# Side-chain replacements in a minibinder against an ArsR family regulator

The target was an ArsR family transcriptional regulator from Pseudomonadota.

Target sequence: MQRHADEAVSVLKALGSSNRLMLVCQLLDGERAVGELAEALGLAQSVVSQHLSLLRRDGLVTGRRDGQSIYYAISDDRVHALMARLFELYCTDD

Starting binder sequence: SETLLELLEEFVKEGEKKFSKDAKKSAKKLLKIIKKLEKGEEVSESEAYNTALLLFFDAFGNDPDDAALAFEIRFYKKLAEKLEEVKRRRAQ

Modelled complex:
């Protein structure tokens, strides 16, 4: 029980940044490269790269090399489900 | 204070015996880019970031330890600063 609470808190702490929350949100529909994420969010590539490294360390996203690019995706189905629910509650205007 | 080139050169020197073939390629390419930046030459930002990402992914994978993560983040910050510095100087 304590271990599961610690995992959940870790995820919530990692998502407790506007930039990191929005990055994970951009990955709900599939993999994205750093440049795609930077363009979609209007953020500098340095900012996106730093936040992706933090998310990768915390186990929320994973990178996959495809030729000369790295694509990031949400790594954990529980994180995906949580982010999808947050998006439904706060980011849809209906 | 440590320059971006010095930071990268130290990283490459410490890792060269352990680097994969792909990591060695990325390291060599990134060193060329950073040397151009140190001379005040413009480089492609997307190429610089992509080459750095490839190097660090090849070197650290998806599960970097705390020291590796701190280094990677510090490198991106210094790269951003140098890119902006060169842009600023060339616009004048």
């Amino acid at each position: 029980m304590q271990r599961h609470a610690d995992e959940a808190v870790s995820v919530l702490k990692a998502l407790g940044s506007s930039n990191r929350l929005m990055l994970v949100c951009q990955l709900l529909d599939g993999e994205r490269a750093v440049g795609e994420l930077a363009e979609a969010l209007g953020l500098a590539q340095s900012v996106v790269s730093q936040h992706l490294s933090l998310l990768r360390r915390d186990g929320l996203v994973t990178g996959r090399r495809d030729g000369q690019s790295i694509y990031y995706a949400i790594s954990d189905d529980r994180v995906h489900a949580l982010m999808a629910r947050l998006f439904e509650l706060y980011c849809t205007d209906d | 204070s440590e320059t971006l080139l010095e930071l990268l050169e130290e990283f490459v020197k410490e890792g060269e015996k352990k680097f994969s073939k792909d990591a060695k390629k990325s390291a060599k390419k990134l060193l060329k880019i950073i040397k151009k930046l140190e001379k005040g030459e413009e480089v492609s930002e997307s190429e610089a970031y992509n080459t750095a990402l490839l190097l660090f992914f090849d070197a650290f994978g998806n599960d970097p330890d705390d020291a590796a993560l701190a280094f990677e983040i510090r490198f991106y910050k210094k790269l951003a600063e140098k890119l902006e510095e060169v842009k600023r100087r060339r616009a004048q």

Every structure and every effect reported here came from computational prediction rather than measurement.

## L53E

The first step evaluated L53E, and the result was predicted to bind far more tightly than the starting design. Binder Leu53 had rested against target Val34. Glutamate kept that contact, reached target Ile70 and Tyr72, and formed a hydrogen bond to Tyr72, which suggested that a polar tip suited this site. The replacement was carried forward.

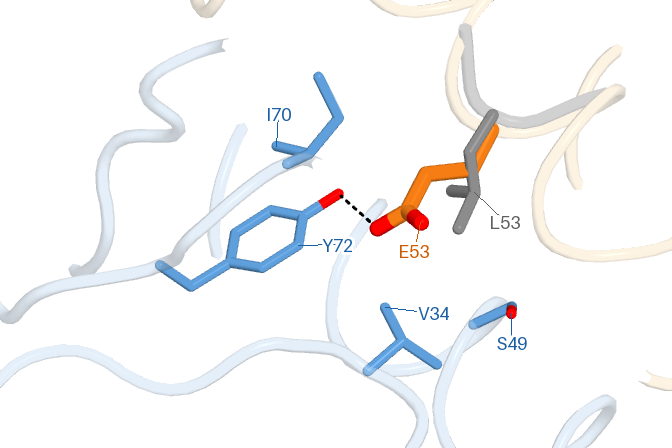
L53E, with the old side chain in gray, the new one in orange, and target Val34, Ser49, Ile70 and Tyr72 in blue. The close-ups each come from a single predicted structure, whose polar contacts are dashed; the discussion ignores those that don't recur across predictions.

## D22S and N62D

Checked in silico, D22S with N62D looked like a downgrade from the best design so far. Binder Ser22 hydrogen-bonded to target Arg65, against which aspartate had packed. Binder Asn62 had hydrogen-bonded to target Thr62 and the Gly63 backbone, whereas Asp62 only grazed Gly63. Losing the amide's hydrogen-bond donor may have mattered, although neither replacement was tried alone.

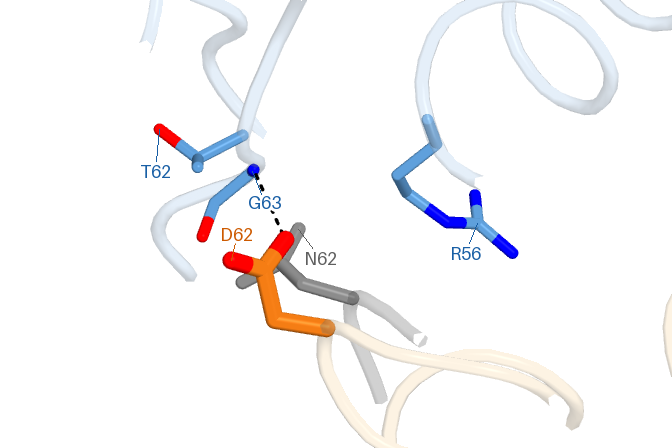
N62D beside target Arg56, Thr62 and Gly63.

## E72F

When placed in the best design so far, E72F shifted predicted binding unfavorably. Binder Glu72 had made a hydrogen bond to target Ser53 and a salt bridge with target Arg56. The phenyl ring could supply neither and found no stable contact of its own, which probably explained the decline.

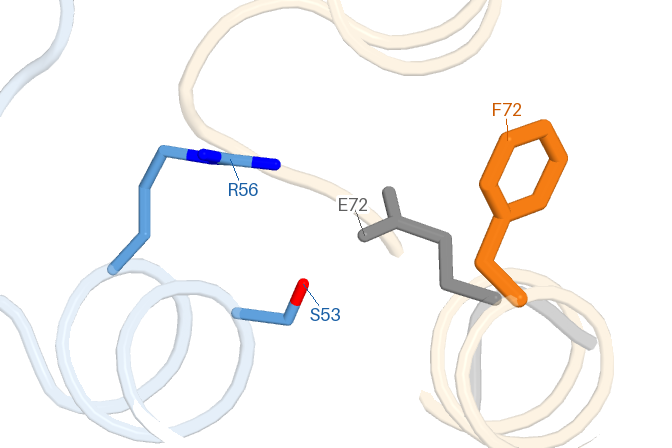
E72F beside target Ser53 and Arg56.

## L54D and L69W

The pairing of L54D and L69W impaired modelled binding. Binder Leu54 had lain against target Arg65, Gln68 and Ile70, while aspartate offered only a salt bridge to Arg65. At binder position 69, tryptophan touched target Arg56 in place of target Leu54. The new salt bridge may have been poor compensation for lost packing, but the bulky indole could also have contributed.

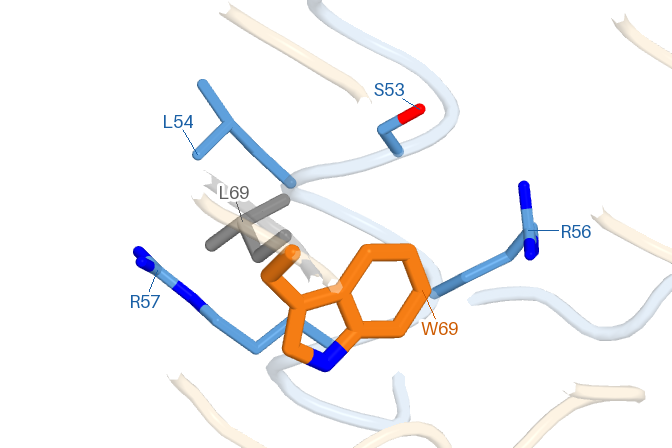
L69W with target Ser53, Leu54, Arg56 and Arg57.

## E53F and F60D

The main point about E53F with F60D was that it greatly weakened the predicted interaction. Phenylalanine could not reproduce the hydrogen bond from binder Glu53 to target Tyr72, and binder Phe60 had only brushed target Arg56. The variant could not be placed reliably on the target, so no new contacts were available to explain the result.

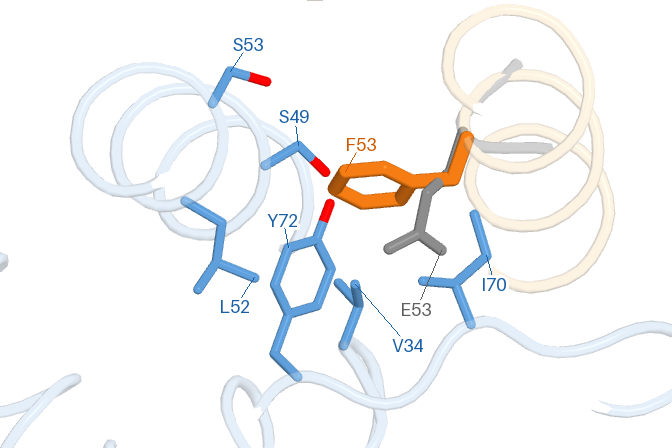
E53F with target Val34, Ser49, Leu52, Ser53, Ile70 and Tyr72.

## D22W and S26W

This step evaluated D22W with S26W, giving a binder predicted to be far looser than the best design so far. Binder Trp22 still lay against target Arg65, and Trp26 reached target Gln68, whereas serine had only skimmed Arg65. The contacts did not account for so large a decline.

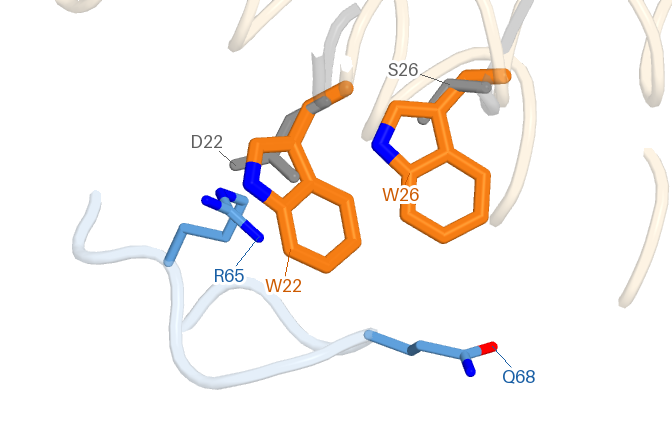
D22W and S26W near target Arg65 and Gln68.

## Y49F and E53R

In silico, Y49F with E53R looked like a large upgrade. Binder Phe49 covered target Gln45 and Ser46 just as tyrosine had. Binder Arg53 stayed against target Val34 but left Ile70 and Tyr72 to hydrogen-bond with target Gln45 and Ser49. Arginine's long stem and hydrogen-donating tip plausibly suited this partly nonpolar, partly polar patch. Both replacements were carried forward.

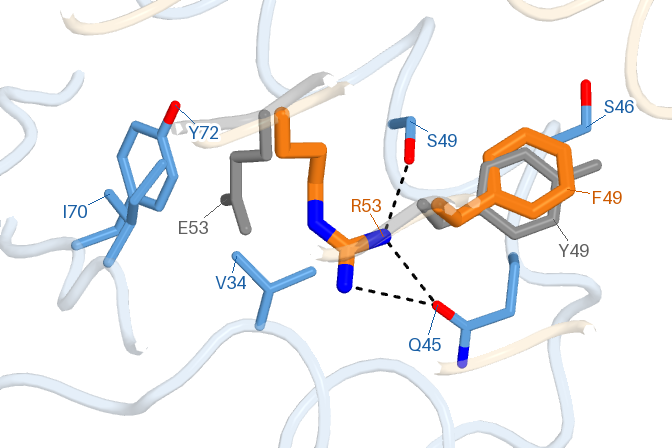
Y49F and E53R among target Val34, Gln45, Ser46, Ser49, Ile70 and Tyr72.

## F49A

Introduced into the best design so far, F49A shifted predicted binding sharply for the worse. Binder Ala49 still touched target Gln45 and Ser46, but a methyl group presumably covered much less of them than a ring had. Elsewhere, binder Asp58 and Asn62 lost some packing against the target.

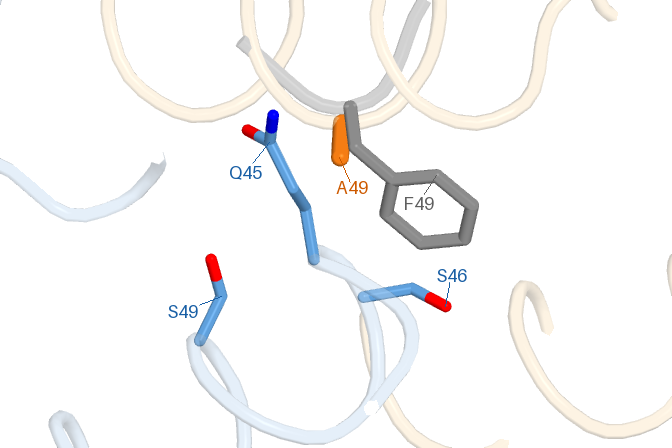
F49A against target Gln45, Ser46 and Ser49.

## F49I and L69F

The combination of F49I and L69F severely impaired computed binding. Binder Ile49 retained the ring's partners, and Phe69 added contact with target Leu54. However, the hydrogen bonds from binder Arg53 to target Gln45 and from the binder Gly61 backbone to target Arg56 disappeared. The result fitted a preference for a ring at position 49 without isolating it.

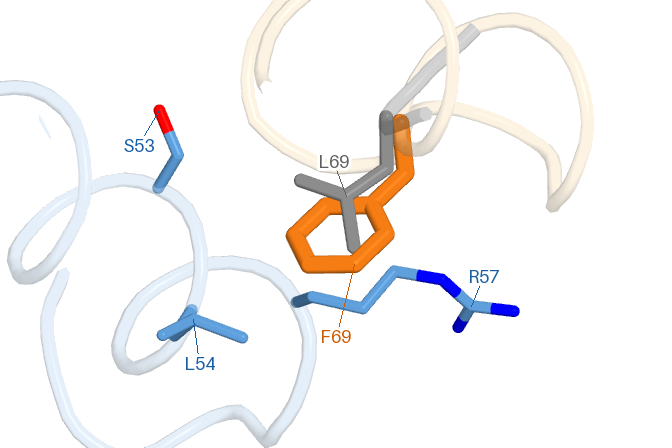
L69F against target Ser53, Leu54 and Arg57.

## L69T and A80G

The thing to know about L69T with A80G was that it strengthened the predicted interaction. Binder Thr69 kept leucine's contacts with target Ser53 and Arg57 and added target Leu54, while binder position 80 remained at the fringe of target Ser46. A smaller side chain may have let the helix settle closer, though either replacement could have been responsible. Both were carried forward.

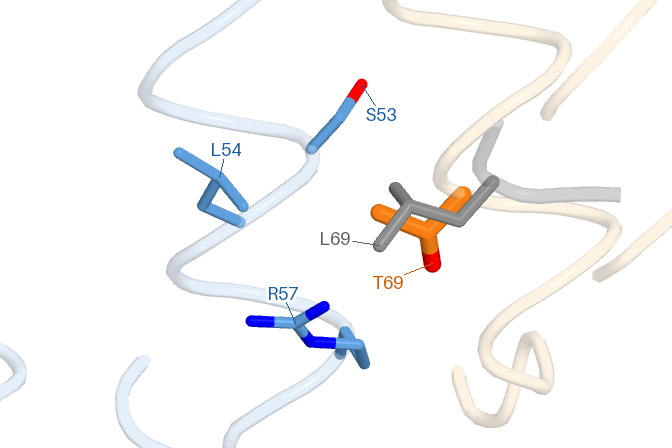
L69T against target Ser53, Leu54 and Arg57.

## F49L and R53Y

Under evaluation next were F49L and R53Y, and the variant was predicted to bind far more loosely than the best design so far. Binder Leu49 still met target Gln45 and Ser46, and Tyr53 hydrogen-bonded to target Ser49 and the Gln45 backbone. The binder Tyr76 backbone lost its hydrogen bond to target Ser46. Removal of the ring at position 49 was again a possible cause.

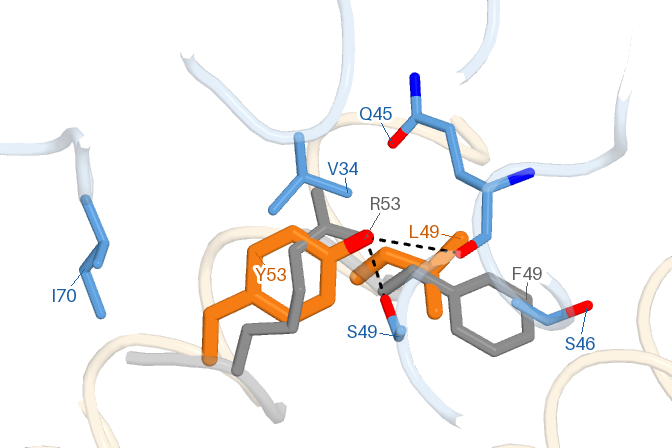
F49L and R53Y with target Val34, Gln45, Ser46, Ser49 and Ile70.

## R53W

Checked computationally, R53W looked like a wash and was not retained. Like arginine, binder Trp53 touched target Val34 and hydrogen-bonded to target Ser49, although it leaned on Gln45 instead of bonding to it. A positive charge therefore seemed unnecessary at this position.

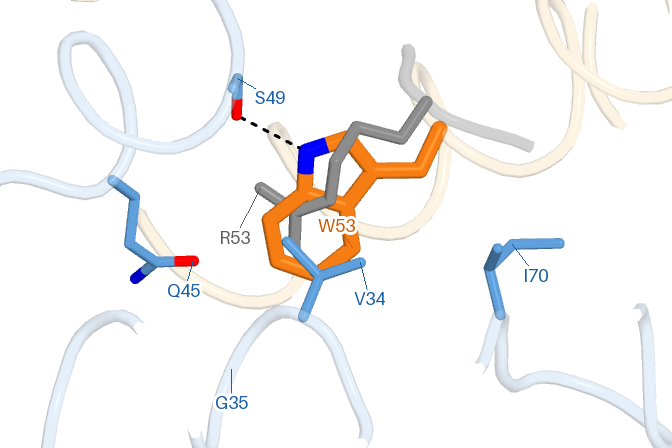
R53W with target Val34, Gly35, Gln45, Ser49 and Ile70.

## L54K

Placed in the best design so far, L54K moved predicted binding in an unfavorable direction. Binder Lys54 hydrogen-bonded to target Gln68 but gave up leucine's packing against target Arg65 and Ile70, and it brought a positive charge close to Arg65. Lost nonpolar contact, perhaps compounded by repulsion, was the likely cause.

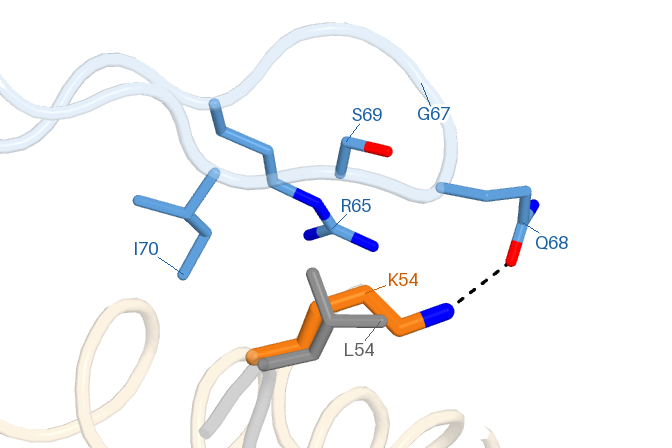
L54K beside target Arg65, Gly67, Gln68, Ser69 and Ile70.

## F49Y

F49Y merited a look because it did not appreciably move modelled binding. Both rings lay against target Gln45 and Ser46, and binder Phe49 was kept. The hydroxyl's lack of effect implied that E53R had supplied most of the earlier gain from Y49F with E53R.

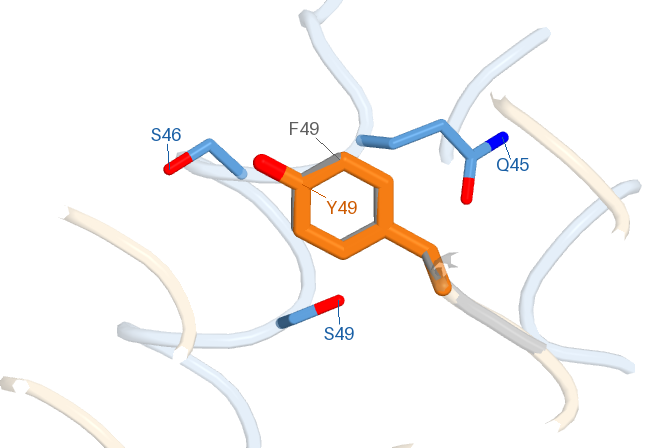
F49Y against target Gln45, Ser46 and Ser49.

## F57Y and N62W

The main finding for F57Y with N62W was a weaker predicted interaction. Binder Tyr57 held on to target Arg65 and Ile70 but lost Arg56 and Gly63. Binder Trp62 spread across more of the target, reaching Ile70 and Tyr72, yet lacked asparagine's hydrogen bond to the Gly63 backbone. The wider contact apparently did not offset what the pair had removed.

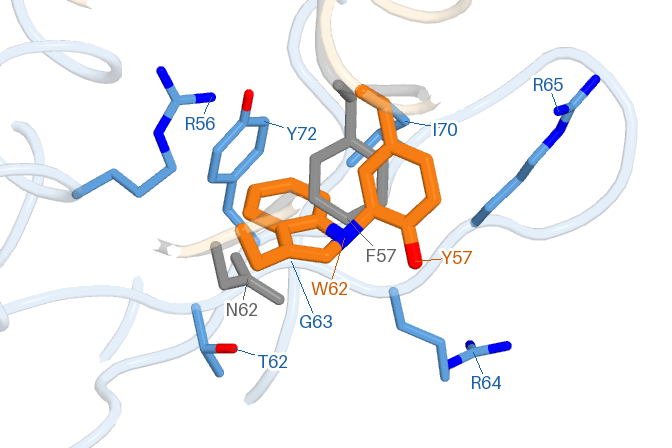
F57Y and N62W with target Arg56, Thr62, Gly63, Arg65, Ile70 and Tyr72.

## F57H

This step evaluated F57H, and the result was predicted to bind about as tightly as the best design so far. Binder His57 preserved contact with target Gly63 and Ile70 while losing Arg56 and Arg65, so packing against those arginines seemed dispensable here. Phenylalanine was kept.

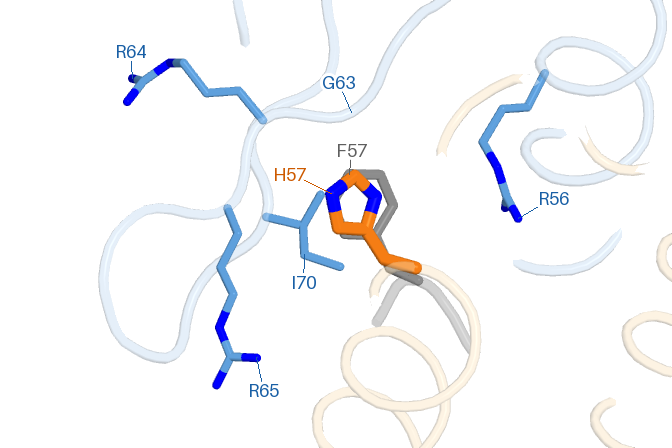
F57H with target Arg56, Gly63, Arg64, Arg65 and Ile70.

## F49W

In silico, F49W looked like an even trade and was not adopted. Binder Trp49 covered target Gln45 and Ser46 as phenylalanine had, although binder Asn50 lost its hydrogen bond to the target Gln68 backbone. The site appeared to accept a larger ring without rewarding it.

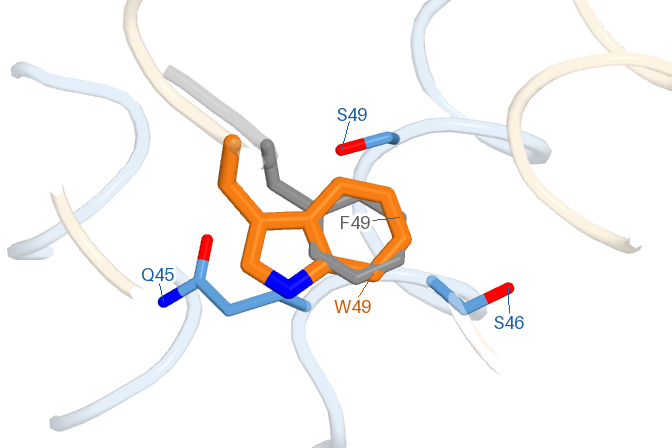
F49W against target Gln45, Ser46 and Ser49.

## F57L

When placed in the best design so far, F57L left predicted binding roughly where it was. Binder Leu57 kept target Gly63, Arg65 and Ile70 as neighbors and exchanged Arg56 for Arg64, suggesting that this position did not require an aromatic ring. The replacement was not carried forward.

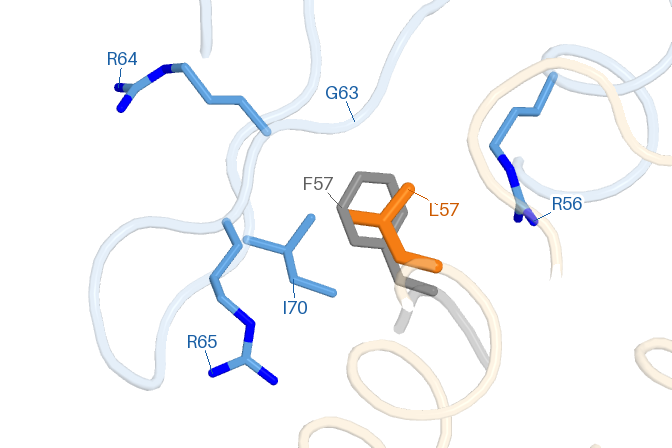
F57L with target Arg56, Gly63, Arg64, Arg65 and Ile70.

## R53E and T69E

Together, R53E and T69E greatly impaired predicted binding. Binder Glu53 turned back toward target Ile70 and Tyr72, abandoning arginine's contacts with Val34, Gln45 and Ser49. Binder Glu69 gained a salt bridge with target Arg57 but no longer touched target Ser53. The decline agreed with a preference for arginine over glutamate at binder position 53, although T69E may have shared in it.

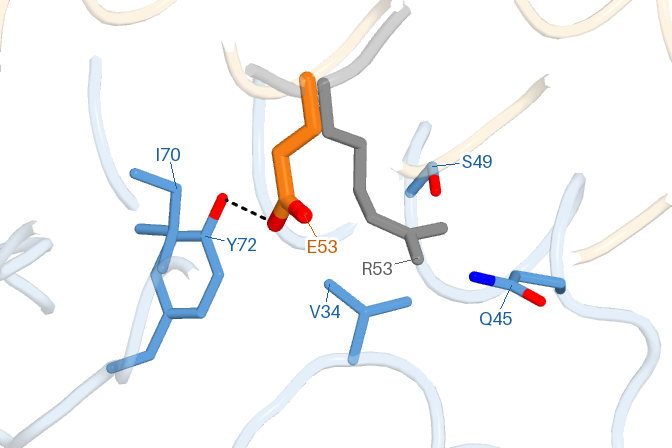
R53E with target Val34, Gln45, Ser49, Ile70 and Tyr72.

## Y49F, L53R, L69T and A80G combined

The best design overall arose at the step that introduced L69T and A80G, and it also differed from the start by Y49F and L53R. It was predicted to bind far better than the starting design, and its interface was modelled with confidence.

Final binder sequence: SETLLELLEEFVKEGEKKFSKDAKKSAKKLLKIIKKLEKGEEVSESEAFNTARLLFFDAFGNDPDDAATAFEIRFYKKLGEKLEEVKRRRAQ

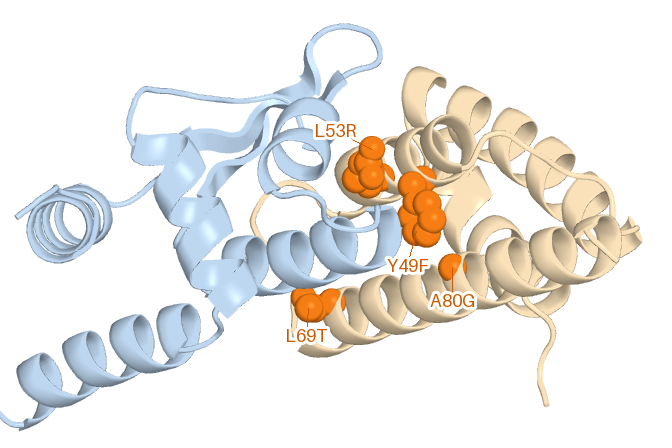
The whole final complex, with the target in pale blue, the binder in pale orange, and the side chains that differ from the start as orange spheres.

The predictions favored a long or large side chain at binder position 53 that could lie against target Val34 and hydrogen-bond to target Ser49, with arginine and tryptophan serving about equally. At binder position 49 they favored an aromatic ring over target Gln45 and Ser46, whether phenylalanine, tyrosine or tryptophan. Leucine was preferred at binder position 54, against target Arg65, Gln68 and Ile70, while binder position 57 accepted phenylalanine, histidine or leucine, each touching target Gly63 and Ile70.

Among the polar contacts, the predictions favored binder Glu72 opposite target Ser53 and Arg56. On the evidence of paired replacements only, they also favored binder Asn62 at the target Gly63 backbone, and binder Thr69 together with Gly80.

They disfavored alanine at binder position 49, lysine at 54 and phenylalanine at 72. Pairs that placed an aliphatic residue at 49, aspartate at 54 or 60, an aromatic ring or glutamate at 69, or tryptophans at 22 and 26 also fared worse. An added salt bridge or a broader contact did not ensure better predicted binding when existing packing and hydrogen bonds were lost along with it.